The binder, a nanobody, covered a patch of helix and adjoining loop on an SCP2 domain-containing protein from Gammaproteobacteria. All structures and effects here came from computational prediction, and none was confirmed by experiment.

Target sequence: MKVRQIAAIVALLSAPYYAQACLADGGVDGAIFASPAGTFEVAVAFHQAQKQGEISRSNQANWLTVQFLLMQKLQAGYSNQVFDVTLFDMAGQHFYRLIGDGKQVRLLPHEIPNKDYAEVVVTDVDVLTAMVRGKLSFSQAQTLGVVFNAEVSTPFEHLMQKSFS

Starting nanobody: QVQLQESGGGLVQAGGSLRLSCAASGSSEIIDEMGWYRQAPGKQREFVAISYNGKLYYAGSVKGRFTISRDNAKNTVYLQMNSLEPEDTAVYYCNVYYKGNNYWGQGTQVTVSA

Folding the sequences together gives this model.
């Protein structure tokens, strides 16, 4: 089948990245950078939520739209909350920094977390997709287990719950 | 399978206007999430405007100058670009989100000369 052949070519081209980022059991430093605490739990929870029809896996995530809609919602709900949260997108294997500085909320890309590895909020681009499109509240996502460690910052958690109710 | 066809690009002088169109085919249902993105030479693709869930959203750099609209009967989204500036020069891409998937057009070139 033509799709299998295309998938095989893509798998060959991307296998080193996914194997190193997702499946590689590198040394202590590699495991720390590649897999924040809670990543396995979110992966299992995502799979279960997908089986139950609560969340869908997209074939090609559009982070530009998701990021924009997320920030539109957060800025609309934002008042003066102060927080600085590191967010990990499991599917994309990227870290982001979400900052409320008392005036506005901003999102900065990060590829490597800061030293407080245990304070990373773990989720998935398709969880965020469902939230920004009104298919899933933040509280529902927490209950499903597809957002891990949001309570690391009460102002952040409350803003997310308010913005995605 | 949704296929997208952009049109309406071209060369225009600063201060001028262009209207882009993006027709989605391959679906008999109304596509609710349609939008525009652009990529200037040597830069990353960036968000321009989106029509989503009955609401219209714009990047700050184009707000007040660009207007997104749509024709639901034809699953077609438009971008009216007024007061064009040389910084608007880019390839403009249409995107739709439909049944959990993103579809991209081939792009249409917009060139704004000083």
């Amino acid at each position: 089948m033509k799709v299998r052949q295309i998938a095989a070519i893509v798998a060959l081209l991307s296998a080193p990245y996914y194997a190193q980022a997702c499946l590689a059991d590198g040394g202590v430093d590699g495991a720390i950078f590649a897999s924040p605490a809670g990543t396995f739990e979110v992966a299992v929870a995502f799979h279960q939520a997908q089986k139950q029809g609560e969340i869908s896996r997209s074939n090609q995530a559009n982070w530009l739209t998701v990021q924009f809609l997320l920030m539109q919602k957060l800025q609309a709900g934002y008042s003066n909350q102060v927080f600085d949260v590191t967010l990990f997108d499991m599917a994309g294997q990227h870290f982001y920094r979400l900052i409320g500085d008392g005036k506005q909320v901003r999102l900065l890309p990060h590829e490597i977390p800061n030293k407080d590895y245990a304070e990373v909020v773990v989720t998935d681009v398709d969880v965020l997709t469902a939230m920004v499109r009104g298919k899933l509240s933040f509280s529902q996502a927490q209950t499903l287990g597809v957002v891990f460690n949001a309570e690391v910052s009460t102002p952040f958690e409350h803003l997310m719950q308010k913005s995605f109710s | 399978q949704v296929q997208l066809q952009e049109s309406g690009g071209g060369l225009v002088q600063a201060g001028g206007s262009l209207r882009l169109s993006c027709a989605a085919s391959g679906s008999s249902e109304i596509i609710d999430e349609m939008g525009w993105y652009r990529q200037a030479p040597g830069k990353q693709r960036e968000f321009v405007a989106i029509s989503y869930n009955g609401k219209l959203y714009y990047a700050g750099s184009v707000k007040g100058r660009f207007t997104i609209s749509r024709d639901n009967a034809k699953n077609t989204v438009y971008l009216q670009m007024n007061s064009l500036e040389p910084e608007d020069t880019a390839v403009y891409y249409c995107n739709v989100y439909y049944k959990g998937n993103n579809y991209w057009g081939q792009g249409t070139q917009v060139t704004v000369s000083a």

Numbering ran sequentially along each chain, not by an antibody scheme. At the start, the binder's framework and CDR2 lay against target Leu64, Thr65, Phe68 and Leu69, while CDR3 reached the target loop at Asn59, Gln60 and Asn62. Binder Glu33 formed a salt bridge with target Arg133. Each variant was built on, and compared with, the best design so far, called the parent sequence.

## Variant 1: position 102

The swap p.Asn102Gly removed a CDR3 side chain that hydrogen-bonded to the backbone of target Gln60 and rested against Asn62. The predicted consequence was weakened binding, and the parent sequence stayed. No reliable pose emerged, but losing that polar link probably loosened the hold on the target loop.

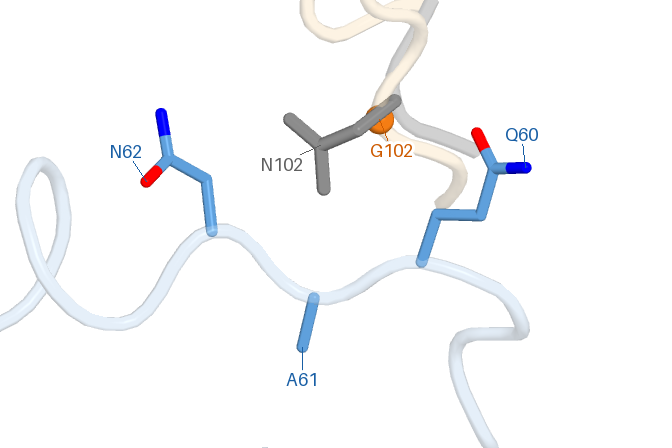
The p.Asn102Gly swap near target Gln60, Ala61 and Asn62, with the old side chain gray, the new one orange and target residues blue. Only one of the repeated predictions is pictured each time, with dashes for its possible hydrogen bonds; some don't hold up in repeat predictions, and the text doesn't count them.

## Variant 2: positions 52, 97 and 102

Next came p.Tyr52His + p.Tyr97Phe + p.Asn102Met. Tyr52 in CDR2 had touched target Leu69 and Arg133, hydrogen-bonding to the latter's backbone; Tyr97 in CDR3 had leaned on Arg133, and Asn102 on the target loop. Were these swaps adopted, the target was expected to be held more weakly, so they were dropped. The placement was uncertain, and no single swap could be blamed.

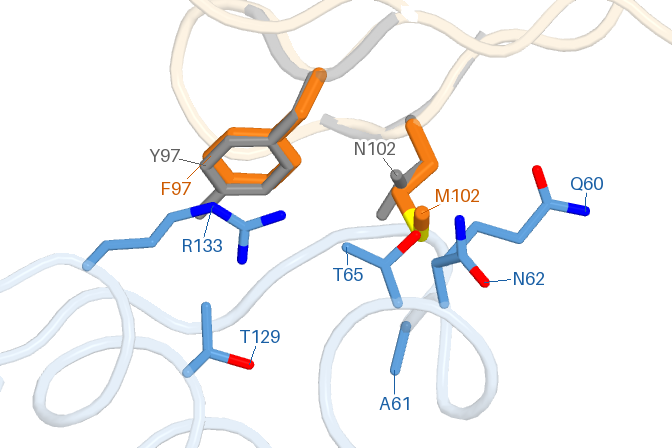
The p.Asn102Met and p.Tyr97Phe swaps overlaid on the parent pose, near target Gln60, Asn62 and Arg133.

## Variant 3: position 97

With p.Tyr97Met, a flexible chain replaced the CDR3 ring lying against target Arg133. Predicted binding went down relative to the parent sequence, which was retained. The complex could not be modelled with confidence, though a flat ring plausibly supports an arginine better than methionine does.

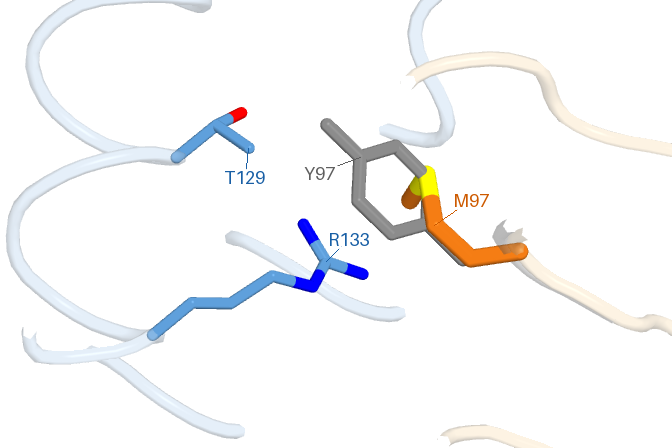
The p.Tyr97Met swap overlaid on the parent pose, near target Thr129 and Arg133.

## Variant 4: positions 58, 100 and 102

In p.Tyr58Lys + p.Gly100Leu + p.Asn102Gly, CDR2 Tyr58 had only grazed target Phe68, CDR3 Gly100 had brushed Ser58 and Asn59, and Asn102 had engaged Gln60 and Asn62. For this binder, the combination helped predicted binding greatly and became the parent sequence.

The pose shifted. Leu100 met target Ser56, and both Leu100 and Gly102 formed backbone-to-backbone hydrogen bonds with target Asn59. Binder Tyr97 gained packing and a hydrogen bond with target Ser58, and binder Asn95 settled against Asn62, while binder Asn101 lost its packing with Asn59. Lys58 made no lasting contact. Since p.Asn102Gly alone had been unfavorable, its effect apparently depended on the accompanying swaps, which together may have let CDR3 lie closer along the target loop.

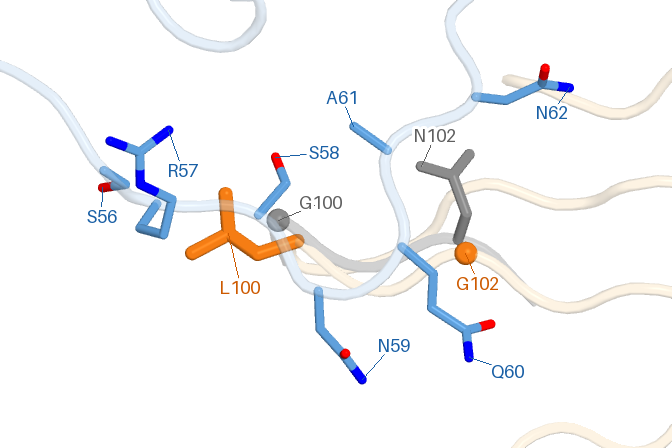
The p.Asn102Gly and p.Gly100Leu swaps beside the target loop from Ser56 to Asn62.

## Variant 5: position 95

The swap p.Asn95Phe replaced a CDR3 amide that both touched and hydrogen-bonded to target Asn62. In essence, it pushed predicted binding sharply downward and was discarded. Phe95 still touched Asn62, but the hydrogen bond was gone, suggesting that nonpolar bulk could not substitute for it.

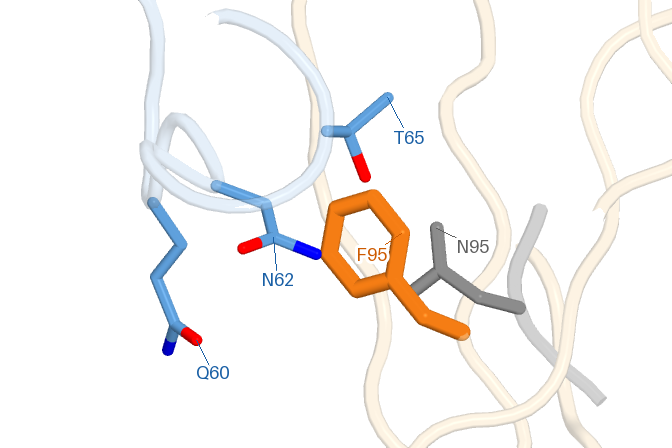
The p.Asn95Phe swap near target Gln60, Asn62 and Thr65.

## Variant 6: position 95

With p.Asn95Tyr, the same partner of target Asn62 became a ring bearing a hydroxyl. The computed consequence was weakened binding, and Asn95 stayed. Tyr95 lay against Asn62 and hydrogen-bonded to the backbone of target Gln60 and Asn62. Those bonds may explain why it cost less than phenylalanine, without reproducing the fit of asparagine.

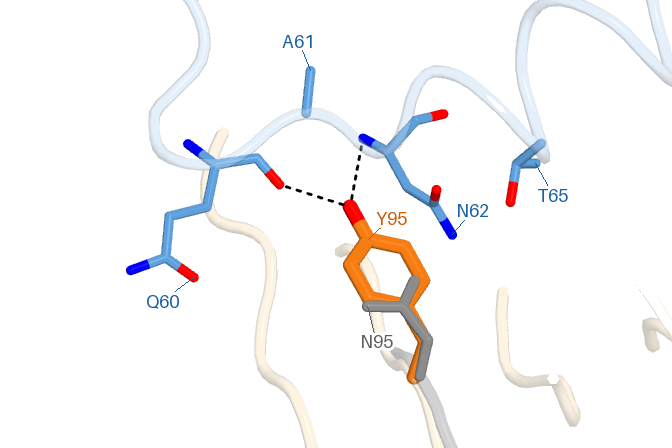
The p.Asn95Tyr swap near target Gln60, Ala61, Asn62 and Thr65.

## Variant 7: position 52

The swap p.Tyr52Phe took the hydroxyl off the CDR2 ring contacting target Leu69 and Arg133. Were it adopted, the target was predicted to be held more tightly, and it entered the parent sequence. Phe52 kept both contacts, so these did not explain the gain. The tyrosine's original backbone hydrogen bond was already absent in the shifted pose, and removing an unpaired hydroxyl may have made burial easier.

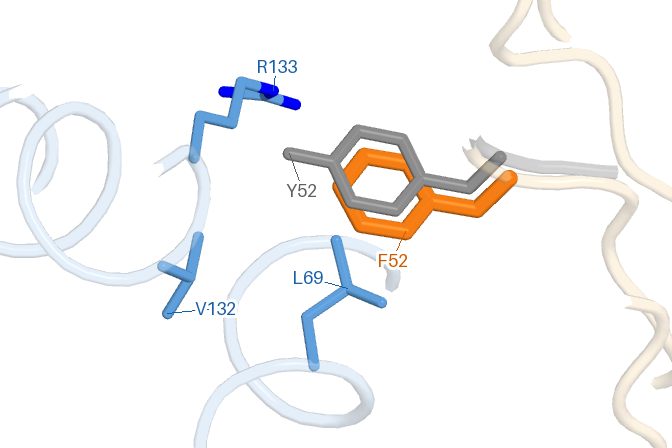
The p.Tyr52Phe swap near target Leu69, Val132 and Arg133.

## Variant 8: positions 52, 100 and 102

The set p.Phe52Tyr + p.Leu100Asn + p.Gly102Asp altered the ring against target Leu69 and Arg133, the leucine against Ser56, and the glycine that, like the leucine, bonded to the Asn59 backbone. Predicted binding fell far below that of the parent sequence, which stood.

The binder moved. Tyr52 kept only Leu69, Asn100 hydrogen-bonded to target Lys135, and Asp102 touched Gln60 and Asn62, bonding to the latter's backbone. Binder Gln44 found target His110, but the hydrogen bonds to target Asn59 and Tyr97's contact with Ser58 vanished. The scattered new bonds apparently could not repay that loss.

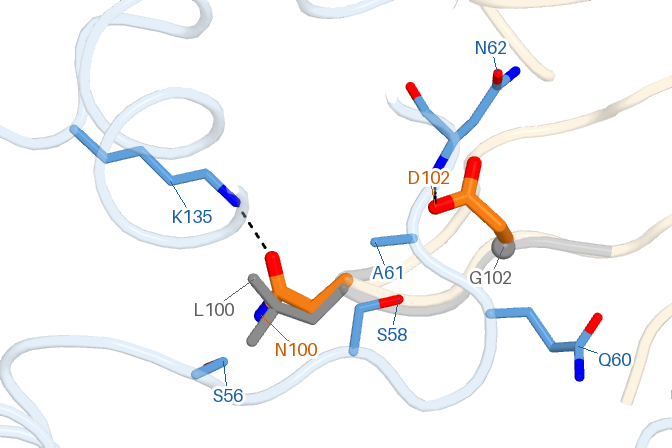
The p.Gly102Asp and p.Leu100Asn swaps, with the old binder overlaid on the new pose, near target Ser56, Gln60, Asn62 and Lys135.

## Variant 9: position 95

The swap p.Asn95Thr offered target Asn62 a hydroxyl in place of the CDR3 amide bonded to it. For this binder, it badly hindered predicted binding and was set aside. No dependable pose resulted; threonine may have been too short to keep the bond.

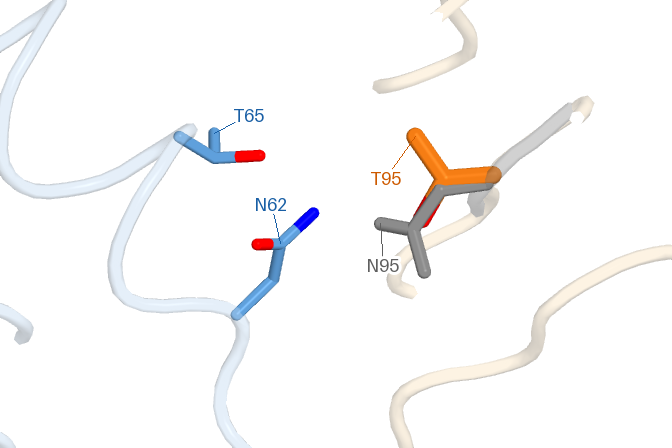
The p.Asn95Thr swap overlaid on the parent pose, near target Asn62 and Thr65.

## Variant 10: position 102

With p.Gly102Arg, a long, positive side chain was added where the CDR3 backbone paired with target Asn59. It drove predicted binding steeply downward, so Gly102 remained. The binder's placement became uncertain, perhaps because the close approach to the loop left no room for arginine.

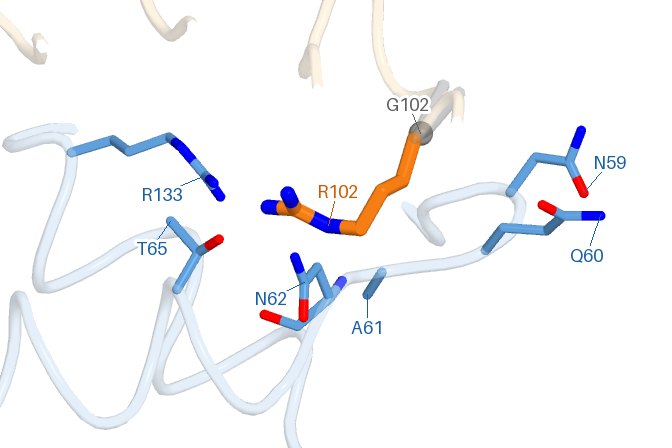
The p.Gly102Arg swap overlaid on the parent pose, near target Asn59, Gln60, Asn62 and Arg133.

## Variant 11: position 95

The swap p.Asn95Gln kept the amide that bonded to target Asn62 but extended it by one carbon. The predicted consequence was greatly weakened binding, and the parent sequence was unchanged. Without a trustworthy pose the reason was tentative, but reach seemed to matter as well as chemistry.

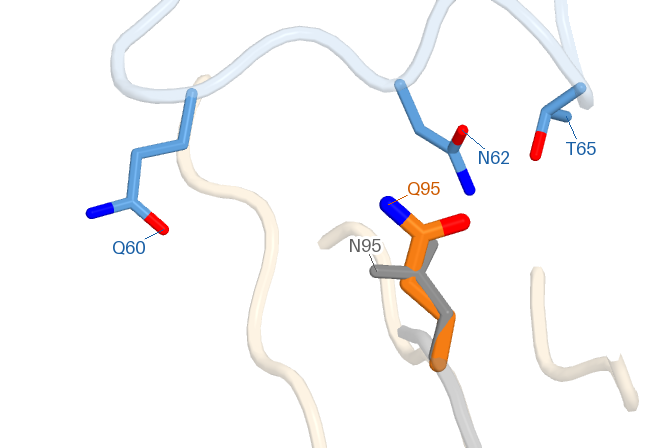
The p.Asn95Gln swap overlaid on the parent pose, near target Gln60, Asn62 and Thr65.

## Variant 12: position 95

With p.Asn95Val, the hydrogen-bonding partner of target Asn62 became small, branched and nonpolar. Were it adopted, the target was expected to be held much more weakly, so it was not kept. The model settled on no clear arrangement, and valine's inability to form that side-chain bond was a likely factor.

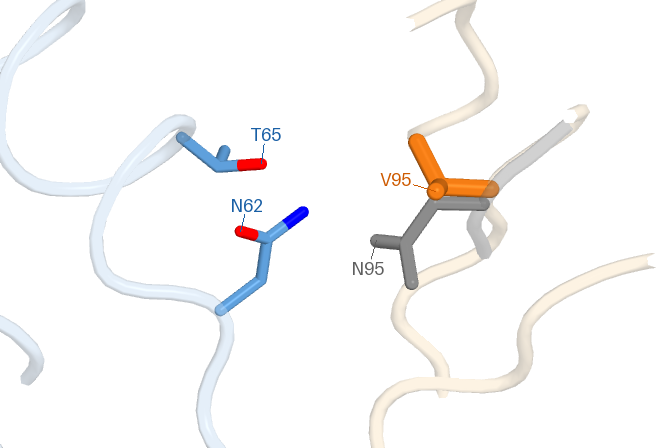
The p.Asn95Val swap overlaid on the parent pose, near target Asn62 and Thr65.

## Variant 13: position 102

The swap p.Gly102Asp, now alone, put a carboxylate on the CDR3 residue paired with target Asn59. Predicted binding dropped far below that of the parent sequence, which was kept. Asp102 touched target Asn62 but lost the backbone bond. Binder Asn95 also lost its packing with Asn62, and Tyr97 its hold on target Ser58, suggesting that a side chain here displaced neighboring parts of CDR3.

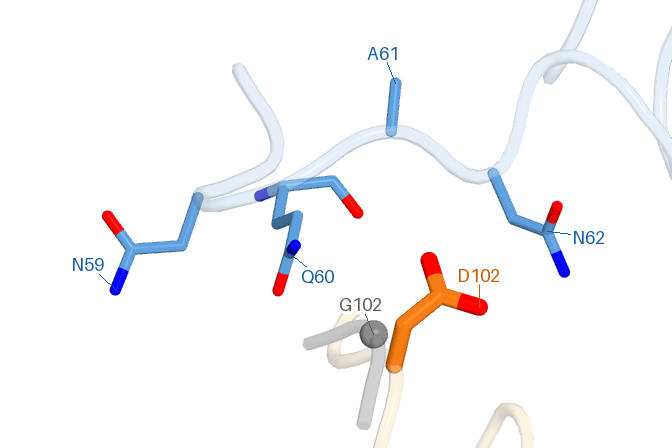
The p.Gly102Asp swap near target Asn59, Gln60, Ala61 and Asn62.

## Variant 14: position 52

In p.Phe52Leu, a smaller aliphatic group replaced the CDR2 ring spanning target Leu69 and Arg133. For this binder, it hindered predicted binding, and Phe52 stayed. Leu52 reached only Leu69, so hydrophobicity alone seemed insufficient without the contact to Arg133.

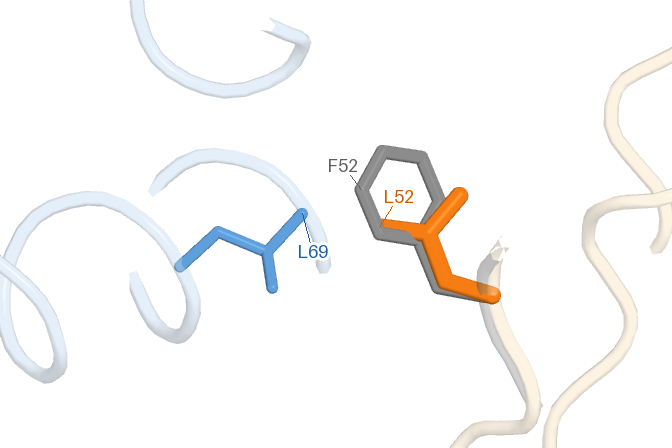
The p.Phe52Leu swap near target Leu69, with the old binder overlaid on the new pose.

## Variant 15: positions 52, 100 and 102

The set p.Phe52Leu + p.Leu100Gly + p.Gly102Asp changed the residues that met target Leu69, Arg133, Ser56 and the Asn59 backbone. Together they pushed predicted binding far downward and were dropped. No credible pose was found. The swaps at 52 and 102 had each been unfavorable alone, so the role of Gly100 remained unclear.

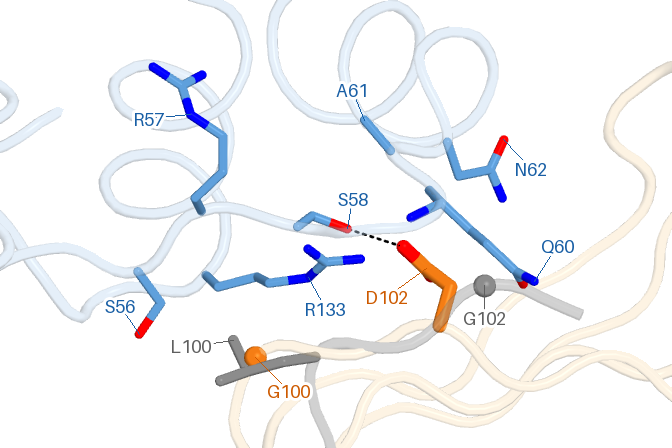
The p.Gly102Asp and p.Leu100Gly swaps near target Ser56, Ser58, Gln60 and Asn62.

## Variant 16: positions 97 and 100

Both swaps in p.Tyr97Phe + p.Leu100Trp lay in CDR3. Tyr97 had touched target Ser58 and Arg133, hydrogen-bonding to Ser58, while Leu100 had touched Ser56 and paired with the Asn59 backbone. The predicted consequence was strengthened binding, and this became the parent sequence.

Phe97 gave up the hydrogen bond, kept its packing and added target Thr129. Trp100 kept the backbone bond and spread across target Ser56, Ser58, Asp126, Thr129 and Ala130. Broader coverage between loop and helix probably explained the gain, though neither swap was isolated.

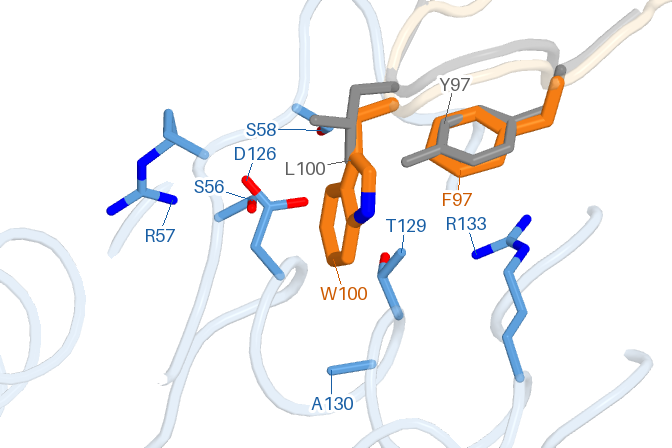
The p.Leu100Trp and p.Tyr97Phe swaps near target Ser56, Ser58, Asp126, Thr129, Ala130 and Arg133.

## Variant 17: positions 97, 100 and 102

The set p.Phe97Tyr + p.Trp100Asn + p.Gly102Asn changed both CDR3 rings bridging target Ser58 and Thr129, plus the glycine bonded to Asn59. Were it adopted, the target was predicted to be held far more weakly, so the parent sequence stood.

Tyr97 retained only target Arg133, Asn100 touched and hydrogen-bonded to Ser56, and Asn102 touched Gln60 and bonded to its backbone. Binder Asn101 regained packing with target Asn59, while Asn95 lost it with Asn62. The polar contacts apparently could not replace the aromatic coverage and backbone pairing with Asn59.

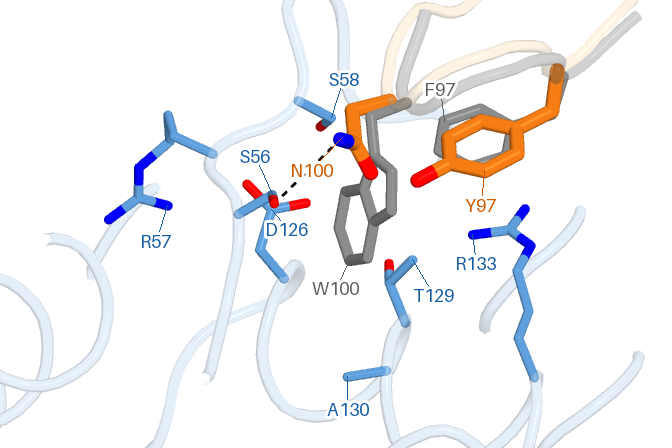
The p.Trp100Asn and p.Phe97Tyr swaps near target Ser56, Ser58, Thr129 and Arg133.

## Variant 18: positions 33 and 50

The pair p.Glu33Asp + p.Ile50Val shortened CDR1 Glu33, salt-bridged to target Arg133, and CDR2 Ile50, which rested on target Phe68. Predicted binding was far down against the parent sequence, and both were discarded. The pose was unresolved; either shorter side chain, or both, may have fallen short of its partner.

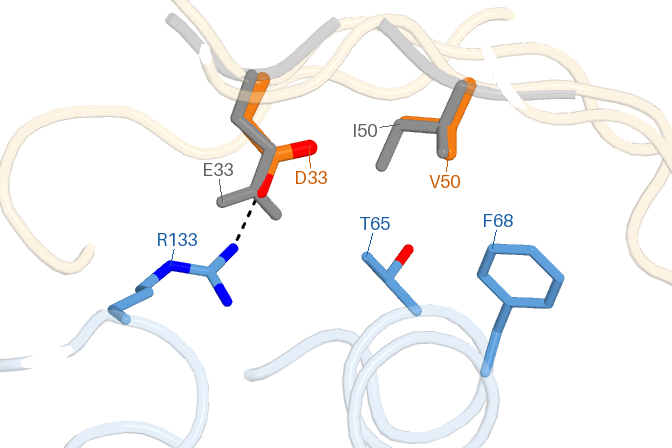
The p.Glu33Asp and p.Ile50Val swaps near target Thr65, Phe68 and Arg133.

## The resulting design

Variant 16 was the best overall, with a confidently modelled interface and far better predicted binding than the start. It carried p.Tyr52Phe + p.Tyr58Lys + p.Tyr97Phe + p.Gly100Trp + p.Asn102Gly.

Final nanobody: QVQLQESGGGLVQAGGSLRLSCAASGSSEIIDEMGWYRQAPGKQREFVAISFNGKLYKAGSVKGRFTISRDNAKNTVYLQMNSLEPEDTAVYYCNVFYKWNGYWGQGTQVTVSA

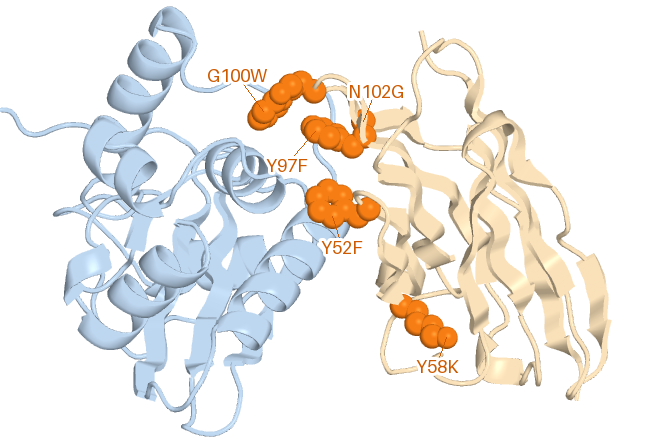
The final complex, with the target pale blue, the binder pale orange and side chains differing from the start as orange spheres.

## What the target favored

Along the target loop, the predictions favored binder Asn95 opposite Asn62, and backbone pairing of binder positions 100 and 102 with Asn59, supported by binder Asn101. Position 102 favored glycine once CDR3 had shifted, though not in the starting design. Phe97 and Trp100 together suited the surface from target Ser56 and Ser58 to Thr129 and Ala130.

On the helices, the predictions favored Phe52 across target Leu69 and Arg133, Glu33 opposite Arg133, and Ile50 against Phe68, the latter two tested only jointly. Binder Tyr37, Arg45, Phe47, Tyr57 and Trp104 completed the contact around target Asn62, Leu64, Thr65, Phe68 and Gln72, but were never varied.

The predictions argued against replacing Asn95, adding a side chain at 102 in the shifted pose, losing the rings at 52 or 97, combinations that shrank position 100, and shortening 33 and 50 together.